Client: What is the target, and where does the binder sit?

Consultant: It is a DUF3617 domain-containing protein from Sphingomonas, possibly just one domain of it. The site is a largely hydrophobic face of β-strands bordered by helices and loops.

Client: Here is the target sequence: MRATIVLAATALALAGCQSAAEKHAAETGEIDVTNAKTDEVTGLIKAASAKTAVQPGLWKATLTIDAVDVGPGADNARQLEIAKGLERDATECRTAEQLKPFDIDRLEKAAGECTFIRYVAKGGKVDARIQCSKPNAPVTTIEIAGTTGATGFDVTTQNTTGVAGRPGYSLVKMRSTGSRVGECPVQAKG

And this is the starting design, a 65-residue minibinder: MEKLLFNLSSLLLPFVHSFGYSEFKDKLKKIIKKYKDSGDDEEEVRRLLSNILISMFVQFSFESQ

Predicted starting complex, target first:
């Protein structure tokens, strides 16, 4: 009877404690989880942040849209050409304020409730699969793969929504690459 | 459709600052006009553009880690 009470109190204390995965992330910067919910992944990203610092500065970065598929029988080449209007190739100052951790709450407000089927970040490599849905809407699956680091990244996403041949289907592939090329320009205002 | 996409962009605002908000807004307006002029179904275009914006946000999020 007394041992059962102690275990119940211990379980309540564990509700406020850092998980084993969060402790590992804080110590190593590494994340490796499956079927995790938003609050769990948010905690892991925060725990890892001290070990995974992207360096602020002057960055040369690109974003390409490499594929758009809205179904068989559609003019996917035209859809892709129009979407490429959002591509970017720029040199820009990225400040510490702008380099904040992944805000999963904003993702969920945009895409619906998300589950991280896989989230692996180790040794500068990332590999993730996120599945999001809203009621009465097609499921969205976002697959991420690539490299990240203090001075460079090369990240590809594939966003698949719905099922090919059915209304609401789309597939979009993007790639972003970047490297830190120097310090930000000195501001004229003091 | 344009209002909804700008509202979605505002919700995802952190990545917009990374791309230069004014330039991004102009690009988005241009591609919305191209889709409208082509006669594509408005709901299908809205969904496609929303998914593109979500993907851009995810791209930036992983760049920033």
């Amino acid at each position: 009877m007394r041992a059962t009470i102690v275990l119940a109190a211990t379980a309540l204390a564990l509700a406020g404690c850092q998980s084993a995965a969060e402790k590992h992330a804080a110590e190593t910067g590494e994340i490796d989880v499956t079927n995790a919910k938003t609050d769990e992944v948010t905690g892991l990203i925060k725990a890892a942040s001290a070990k995974t610092a992207v360096q602020p500065g002057l960055w040369k970065a690109t974003l390409t849209i490499d594929a758009v598929d809205v179904g068989p029988g559609a003019d996917n080449a035209r859809q892709l050409e129009i979407a490429k209007g959002l591509e970017r190739d720029a040199t820009e100052c990225r400040t510490a304020e702008q380099l904040k951790p992944f805000d999963i709450d904003r993702l969920e407000k945009a895409a619906g409730e998300c589950t991280f089927i896989r989230y692996v970040a180790k040794g500068g490599k990332v590999d993730a699969r996120i599945q999001c849905s809203k009621p009465n809407a097609p499921v969205t699956t976002i697959e991420i793969a690539g490299t990240t680091g203090a001075t460079g990244f090369d990240v590809t996403t594939q966003n698949t929504t719905g099922v090919a041949g059915r209304p609401g289907y789309s597939l979009v592939k993007m790639r972003s690459t970047g490297s830190r090329v120097g310090e930000c320009p000195v501001q004229a205002k003091g | 459709m344009e209002k909804l996409l700008f509202n979605l962009s505002s919700l995802l605002l952190p990545f917009v600052h990374s791309f230069g908000y004014s330039e991004f807004k102009d690009k988005l307006k241009k591609i919305i006009k191209k889709y409208k002029d082509s006669g594509d179904d408005e709901e299908e275009v809205r969904r496609l553009l929303s998914n593109i914006l979500i993907s851009m946000f995810v791209q930036f999020s992983f760049e920033s880690q």

Consultant: All the structures and outcomes here are computed predictions, not laboratory measurements. The binder lays its third helix across the strands, while its second lies against the target helix carrying Ile82 and Leu86. Mutations are always in the binder, and each variant is built on and compared with the incumbent, the best design so far.

Client: How does F57I/F62Y/Q65M fare?

Consultant: It performs about the same in silico, so the starting design stays. Ile57 keeps the target's Leu107 but loses the phenylalanine's reach to Phe102, Asp103 and Arg106. Tyr62 hydrogen-bonds to the target's Tyr119, a bond Met65 gives up. Gains and losses may cancel.

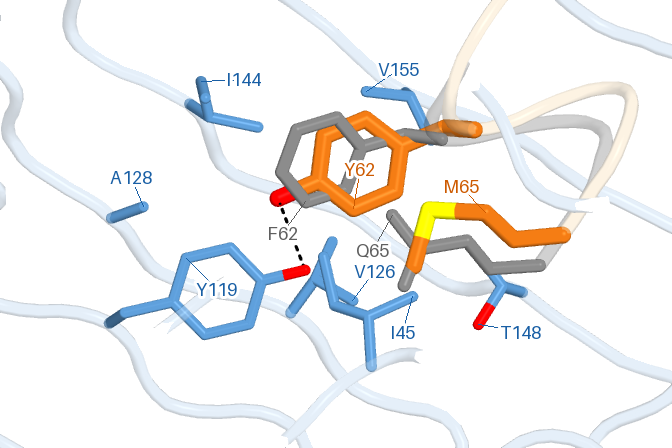
F62Y and Q65M near the target's Tyr119, Val126 and Ile144, with old side chains gray, new ones orange and target residues blue. Each close-up shows one of several predicted models, with close polar atoms joined by dashes; the text goes by what most predictions agree on, which may be fewer bonds.

Client: What about V58F/Q59N?

Consultant: Predicted binding is essentially unchanged, and neither mutation is kept. The larger Phe58 adds the target's Leu107 and Ile130 to its contacts. The shorter Asn59 hydrogen-bonds to the target's Thr157 and Ser176 but lets go of Val155 and Met174.

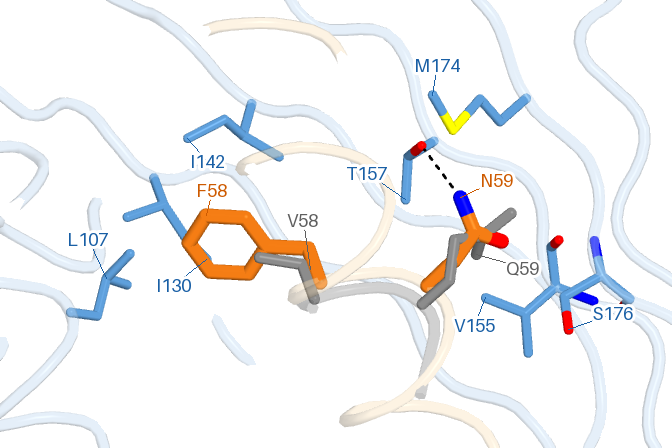
V58F and Q59N with the target's Leu107, Ile130, Thr157 and Ser176.

Client: And R47N/I52N/F60R?

Consultant: This variant underperforms in silico and is dropped. Positions 47 and 60 have little target contact before or after. Asn52 puts a polar amide against the target's Val172 and Met174, where isoleucine sat, and also meets Leu86. Such greasy neighbours offer little to replace its hydrogen bonds to water, a plausible cost.

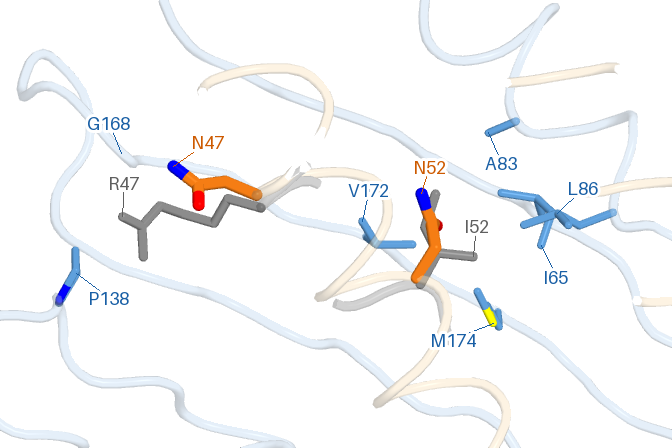
I52N and R47N with the target's Leu86, Gly168, Val172 and Met174.

Client: What does Q59I/E63D do?

Consultant: It is predicted to stabilize the complex and becomes the incumbent. Ile59 loses glutamine's hydrogen bond to the target's Val155 backbone, but retains its packing and adds Thr156 and Arg175. Asp63 gives up the salt bridge to the target's Arg94 while keeping Phe153 and Ser176. A branched hydrophobe may suit these strands, though the mutations arrive together and cannot be credited separately.

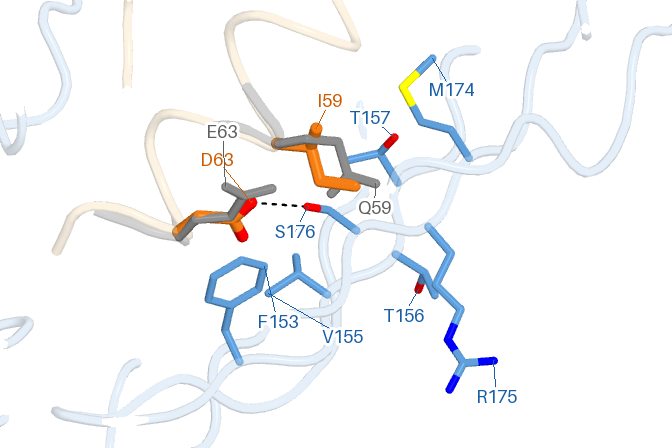
Q59I and E63D with the target's Phe153, Val155, Met174 and Ser176.

Client: With those carried forward, how is F24Y/Y35K?

Consultant: It is expected to be a weaker binder. Tyr24 keeps the target's Leu86 and adds Arg88. Lys35 still reaches the target's Ile82 and hydrogen-bonds to Gln79, but no longer lies against that glutamine. A flexible, charged chain probably covers this helix less well than a ring.

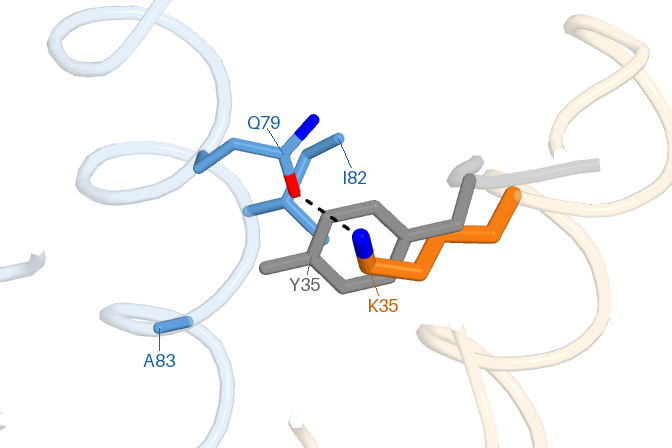
Y35K beside the target's Gln79, Ile82 and Ala83.

Client: What happens with G20A/Q65E?

Consultant: The pair is predicted to destabilize the complex. Ala20 firms up a faint contact with the target's Arg88. Glu65 loses the hydrogen bond to the target's Tyr119 and settles against Thr52 and Ala53, which offer no opposite charge. That mismatch may contribute.

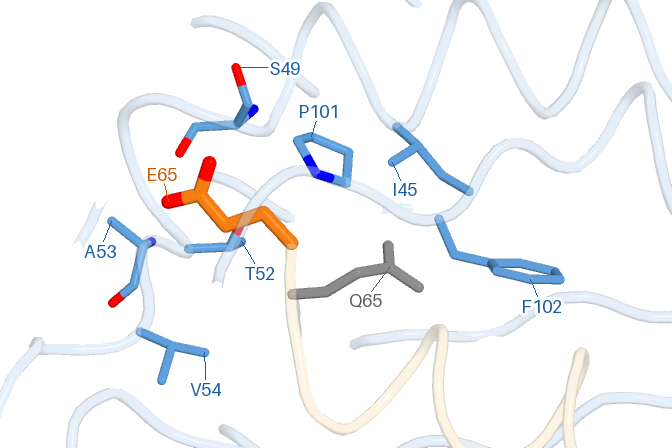
Q65E with the target's Thr52, Ala53 and Val54.

Client: How does R47D/Q65M compare?

Consultant: It is level with the incumbent in silico and is not adopted. Position 47 goes from grazing the target's Gly168 to no lasting contact. Met65 trades the bond to the target's Tyr119 for hydrophobic contact with Ile45 and Phe102, so that bond appears replaceable.

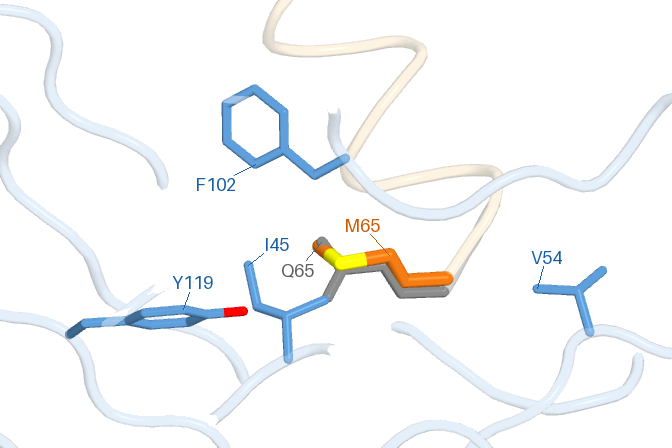
Q65M among the target's Ile45, Phe102 and Tyr119.

Client: And L48N/Q65Y?

Consultant: A weaker binder is expected. Asn48 keeps the target's Val70 and hydrogen-bonds to Gln79, but loses Val68. Tyr65 leaves the target's Tyr119 for Ile45 and Pro101, bonding to the Ile45 backbone. The new hydrogen bonds may not repay the lost leucine packing.

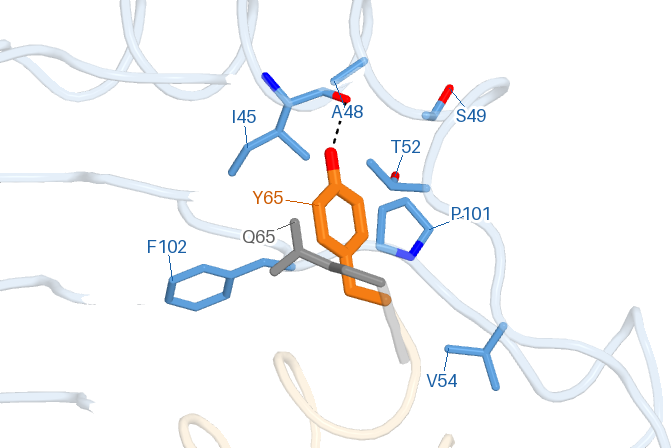
Q65Y with the target's Ile45, Pro101 and Phe102.

Client: What is the prediction for L28Y/F62I?

Consultant: It underperforms by a wide margin in silico, and the binder shifts on the target. Position 28 only brushes the target's Leu86 either way. Ile62 holds the target's Tyr119 and Val126 but loses Phe102 and Ile144. Poorer pocket filling could matter, as could accommodating a bulky tyrosine at 28; the contacts do not separate them.

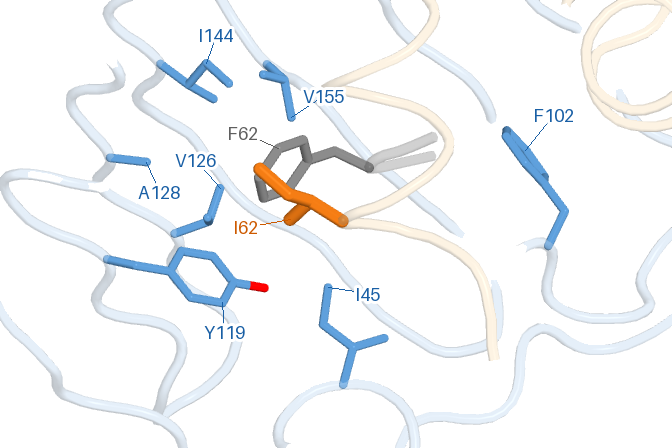
F62I among the target's Phe102, Tyr119, Val126 and Ile144.

Client: How about S18F/Y35F?

Consultant: Predicted stability hardly moves, so the incumbent stands. Phe18 exchanges serine's hydrogen bond to the target's Gln98 for packing on Arg94 and Leu99, plus main-chain bonds to Arg88 and Glu92. Phe35 loses the bond to the target's Gln79 backbone but still covers Gln79 and Ile82, suggesting the hydroxyl is dispensable.

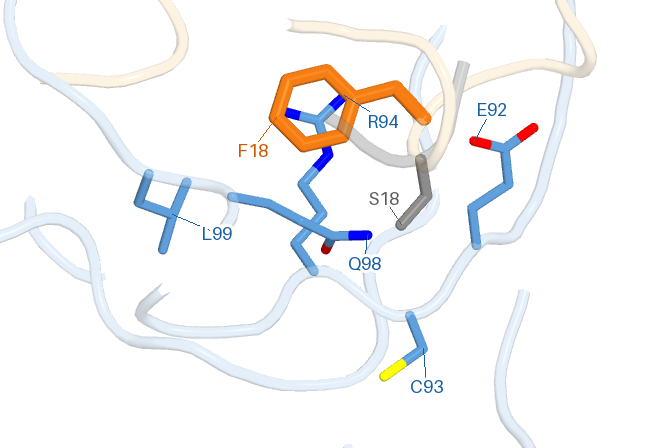
S18F with the target's Glu92, Arg94, Gln98 and Leu99.

Client: What does E23D/Y35V/I59F give?

Consultant: The trio is predicted to destabilize the complex. The shorter Asp23 loses the salt bridge to the target's Arg88, and Val35 keeps Ile82 but not Gln79. Phe59, despite its size, drops the target's Thr156, Met174 and Arg175, perhaps because a flat ring fits these strands poorly. Any of these losses could contribute.

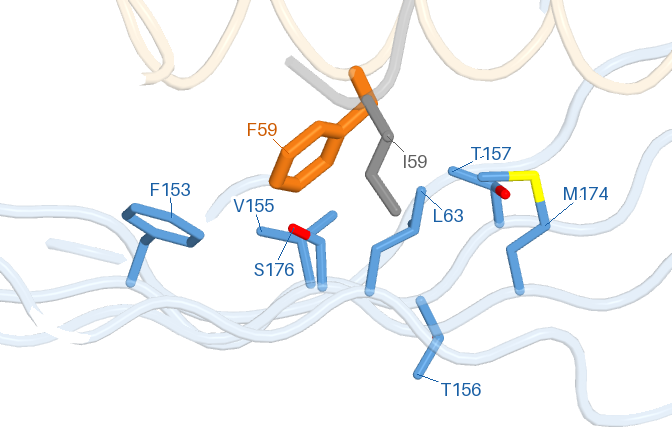
I59F with the target's Val155, Thr157, Met174 and Ser176.

Client: And F62V/D63E?

Consultant: It neither outperforms nor underperforms in silico, and is not kept. Val62 retains the target's Val126 and Ile144 while losing Phe102 and Tyr119. Glu63 restores the salt bridge to the target's Arg94, which may compensate. A ring at 62 is therefore not indispensable in the predictions.

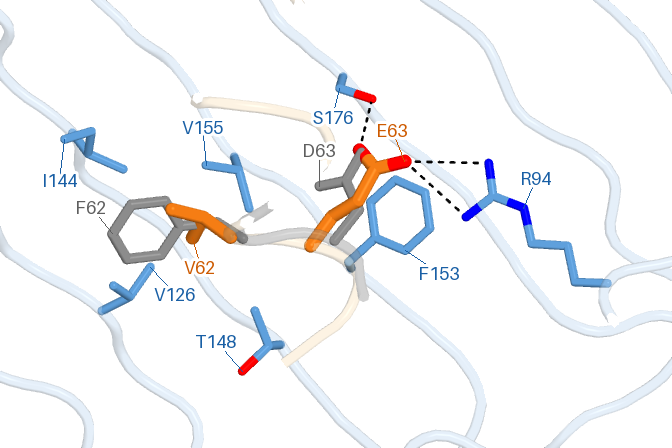
F62V and D63E with the target's Arg94, Val126, Ile144 and Phe153.

Client: How does F19L/F62M do?

Consultant: It is expected to bind more weakly. Leu19 replaces ring packing on the target's Arg88 with a main-chain hydrogen bond. Met62 keeps the target's Phe102, Tyr119 and Ile144 but misses Val126, and the binder's Gln65 loses its bond to Tyr119. A flexible chain may seat less securely in this pocket.

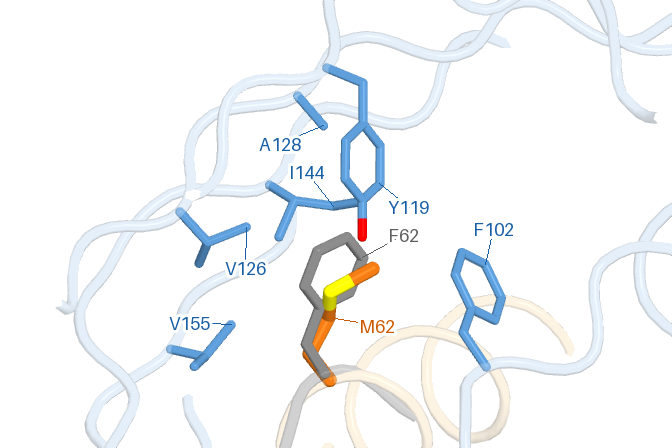
F62M among the target's Phe102, Tyr119, Val126 and Ile144.

Client: What about Y35D/F60I?

Consultant: This one underperforms in silico. Asp35 gives up tyrosine's packing and merely skims the target's Arg78 and Ile82, while the binder's Ile31 and Lys34 also lose Ile82. Ile60 loses the target's Leu63, which Phe60 touches in the incumbent. Both mutations uncover hydrophobic surface, the likely cost.

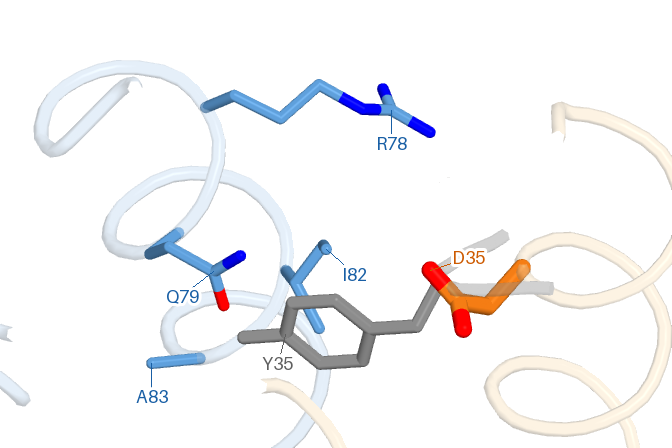
Y35D beside the target's Arg78, Gln79 and Ile82.

Client: And I31K/F62M?

Consultant: It is predicted to destabilize the complex severely, with the binder changing position. Lys31 keeps only the target's Gly85, losing Ile82 and Leu86, and Met62 loses Phe102 and Val126. F62M does less harm when paired with F19L, which points toward the charge introduced on this hydrophobic patch, although no variant isolates it.

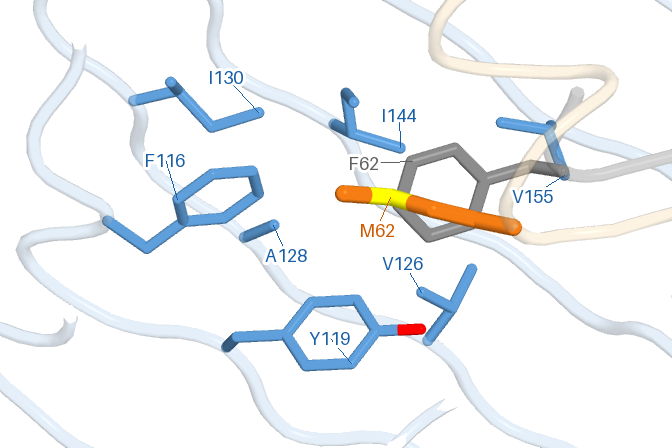
F62M with the target's Tyr119, Val126 and Ile144.

Client: What comes of L11E/F19K/D63I?

Consultant: Expected binding is about the same, so nothing is carried forward. Glu11 keeps a main-chain bond to the target's Arg106 but loses Lys109, and Lys19 leaves Arg88. Ile63 swaps the bond to the target's Ser176 for a main-chain bond to Arg94 and packs against Phe153 and Val155. Position 63 apparently need not be acidic.

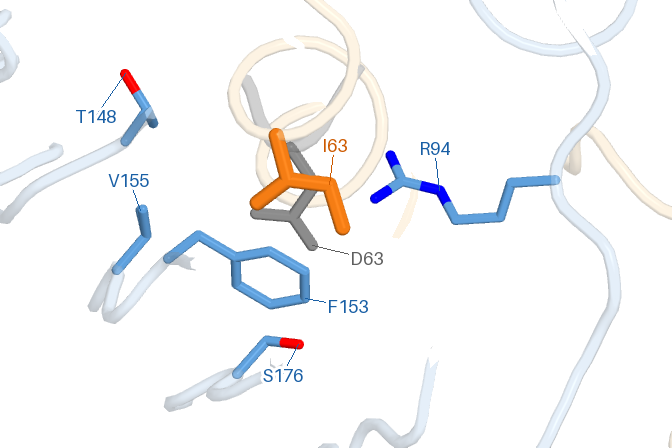
D63I with the target's Arg94, Phe153, Val155 and Ser176.

Client: How does I31V/Y35F/I54V fare?

Consultant: It outperforms the incumbent in silico and replaces it. Val31 keeps the target's Ile82, Gly85 and Leu86, and Phe35 keeps Gln79 and Ile82 without the hydrogen bond. The binder's Val54 largely withdraws from the target's Ala110 and Ala111. Elsewhere, the binder's Leu28 settles on the target's Leu86, and its Glu44 on Val70. Smaller side chains may let the helices seat better, but the contacts do not clearly explain the gain.

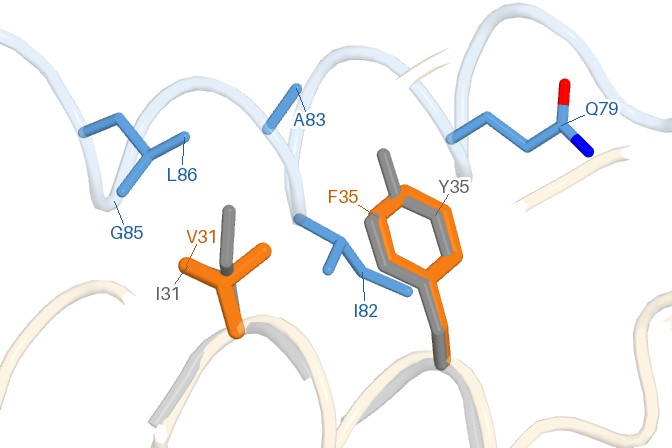
I31V and Y35F with the target's Gln79, Ile82, Gly85 and Leu86.

Client: On that background, what about L11F/D40M/S61Q?

Consultant: It is expected to be a weaker binder and is dropped. Phe11 moves from the target's Arg106 to Ala110, while Gln61 keeps Phe102 and adds a bond to the Asp103 backbone. Met40 loses the salt bridge to the target's Arg78 and rests on Gln79, where the binder's Glu44 loses its hydrogen bond. Disrupting this polar edge is a plausible cause.

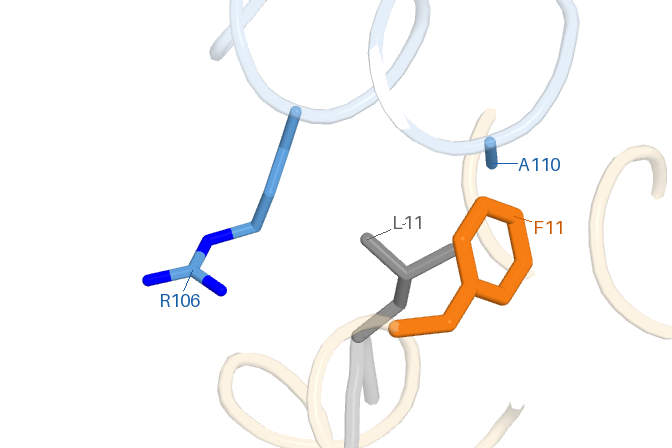
L11F near the target's Arg106 and Ala110.

Client: Which design is best overall?

Consultant: The one carrying I31V/Y35F/I54V/Q59I/E63D. It outperforms the starting design in silico, and its interface is predicted with confidence. Its sequence is: MEKLLFNLSSLLLPFVHSFGYSEFKDKLKKVIKKFKDSGDDEEEVRRLLSNILVSMFVIFSFDSQ

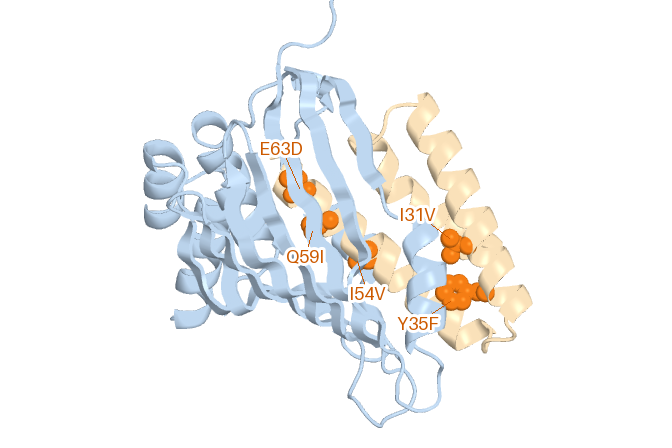
The whole final complex, with the target pale blue, the binder pale orange and side chains that differ from the start as orange spheres.

Client: So what does this target want from a binder?

Consultant: The predictions favor a hydrophobic third helix across the strands, although every variant combines mutations, so single-position preferences are inferences. Binder Leu48 covers the target's Val68 and Val70, Ile52 covers Val172 and Met174, and Ile59 lies between Val155 and Ser176. Binder Phe57 and Val58 meet the target's Leu107, while Phe62 fills the pocket of Phe102, Tyr119, Val126 and Ile144. Variants with tyrosine or valine at 62 hold level; those with methionine or isoleucine fall behind.

Against the target's Gln79, Ile82 and Leu86, the predictions favor a small branched hydrophobe at binder position 31 and an aromatic ring at 35. The best design also retains polar anchors: binder Asp40 pairs with the target's Arg78, and binder Asn51 and Ser55 hydrogen-bond around the target's Asn159. Binder position 63 tolerates acidic or branched hydrophobic residues, and 65 glutamine or methionine.

The predictions argue against charge at binder positions 31 and 35, asparagine at 48 or 52, phenylalanine at 59 and losing the acid at 40. Overall, they favor well-fitted hydrophobic contact over added bulk or extra hydrogen bonds.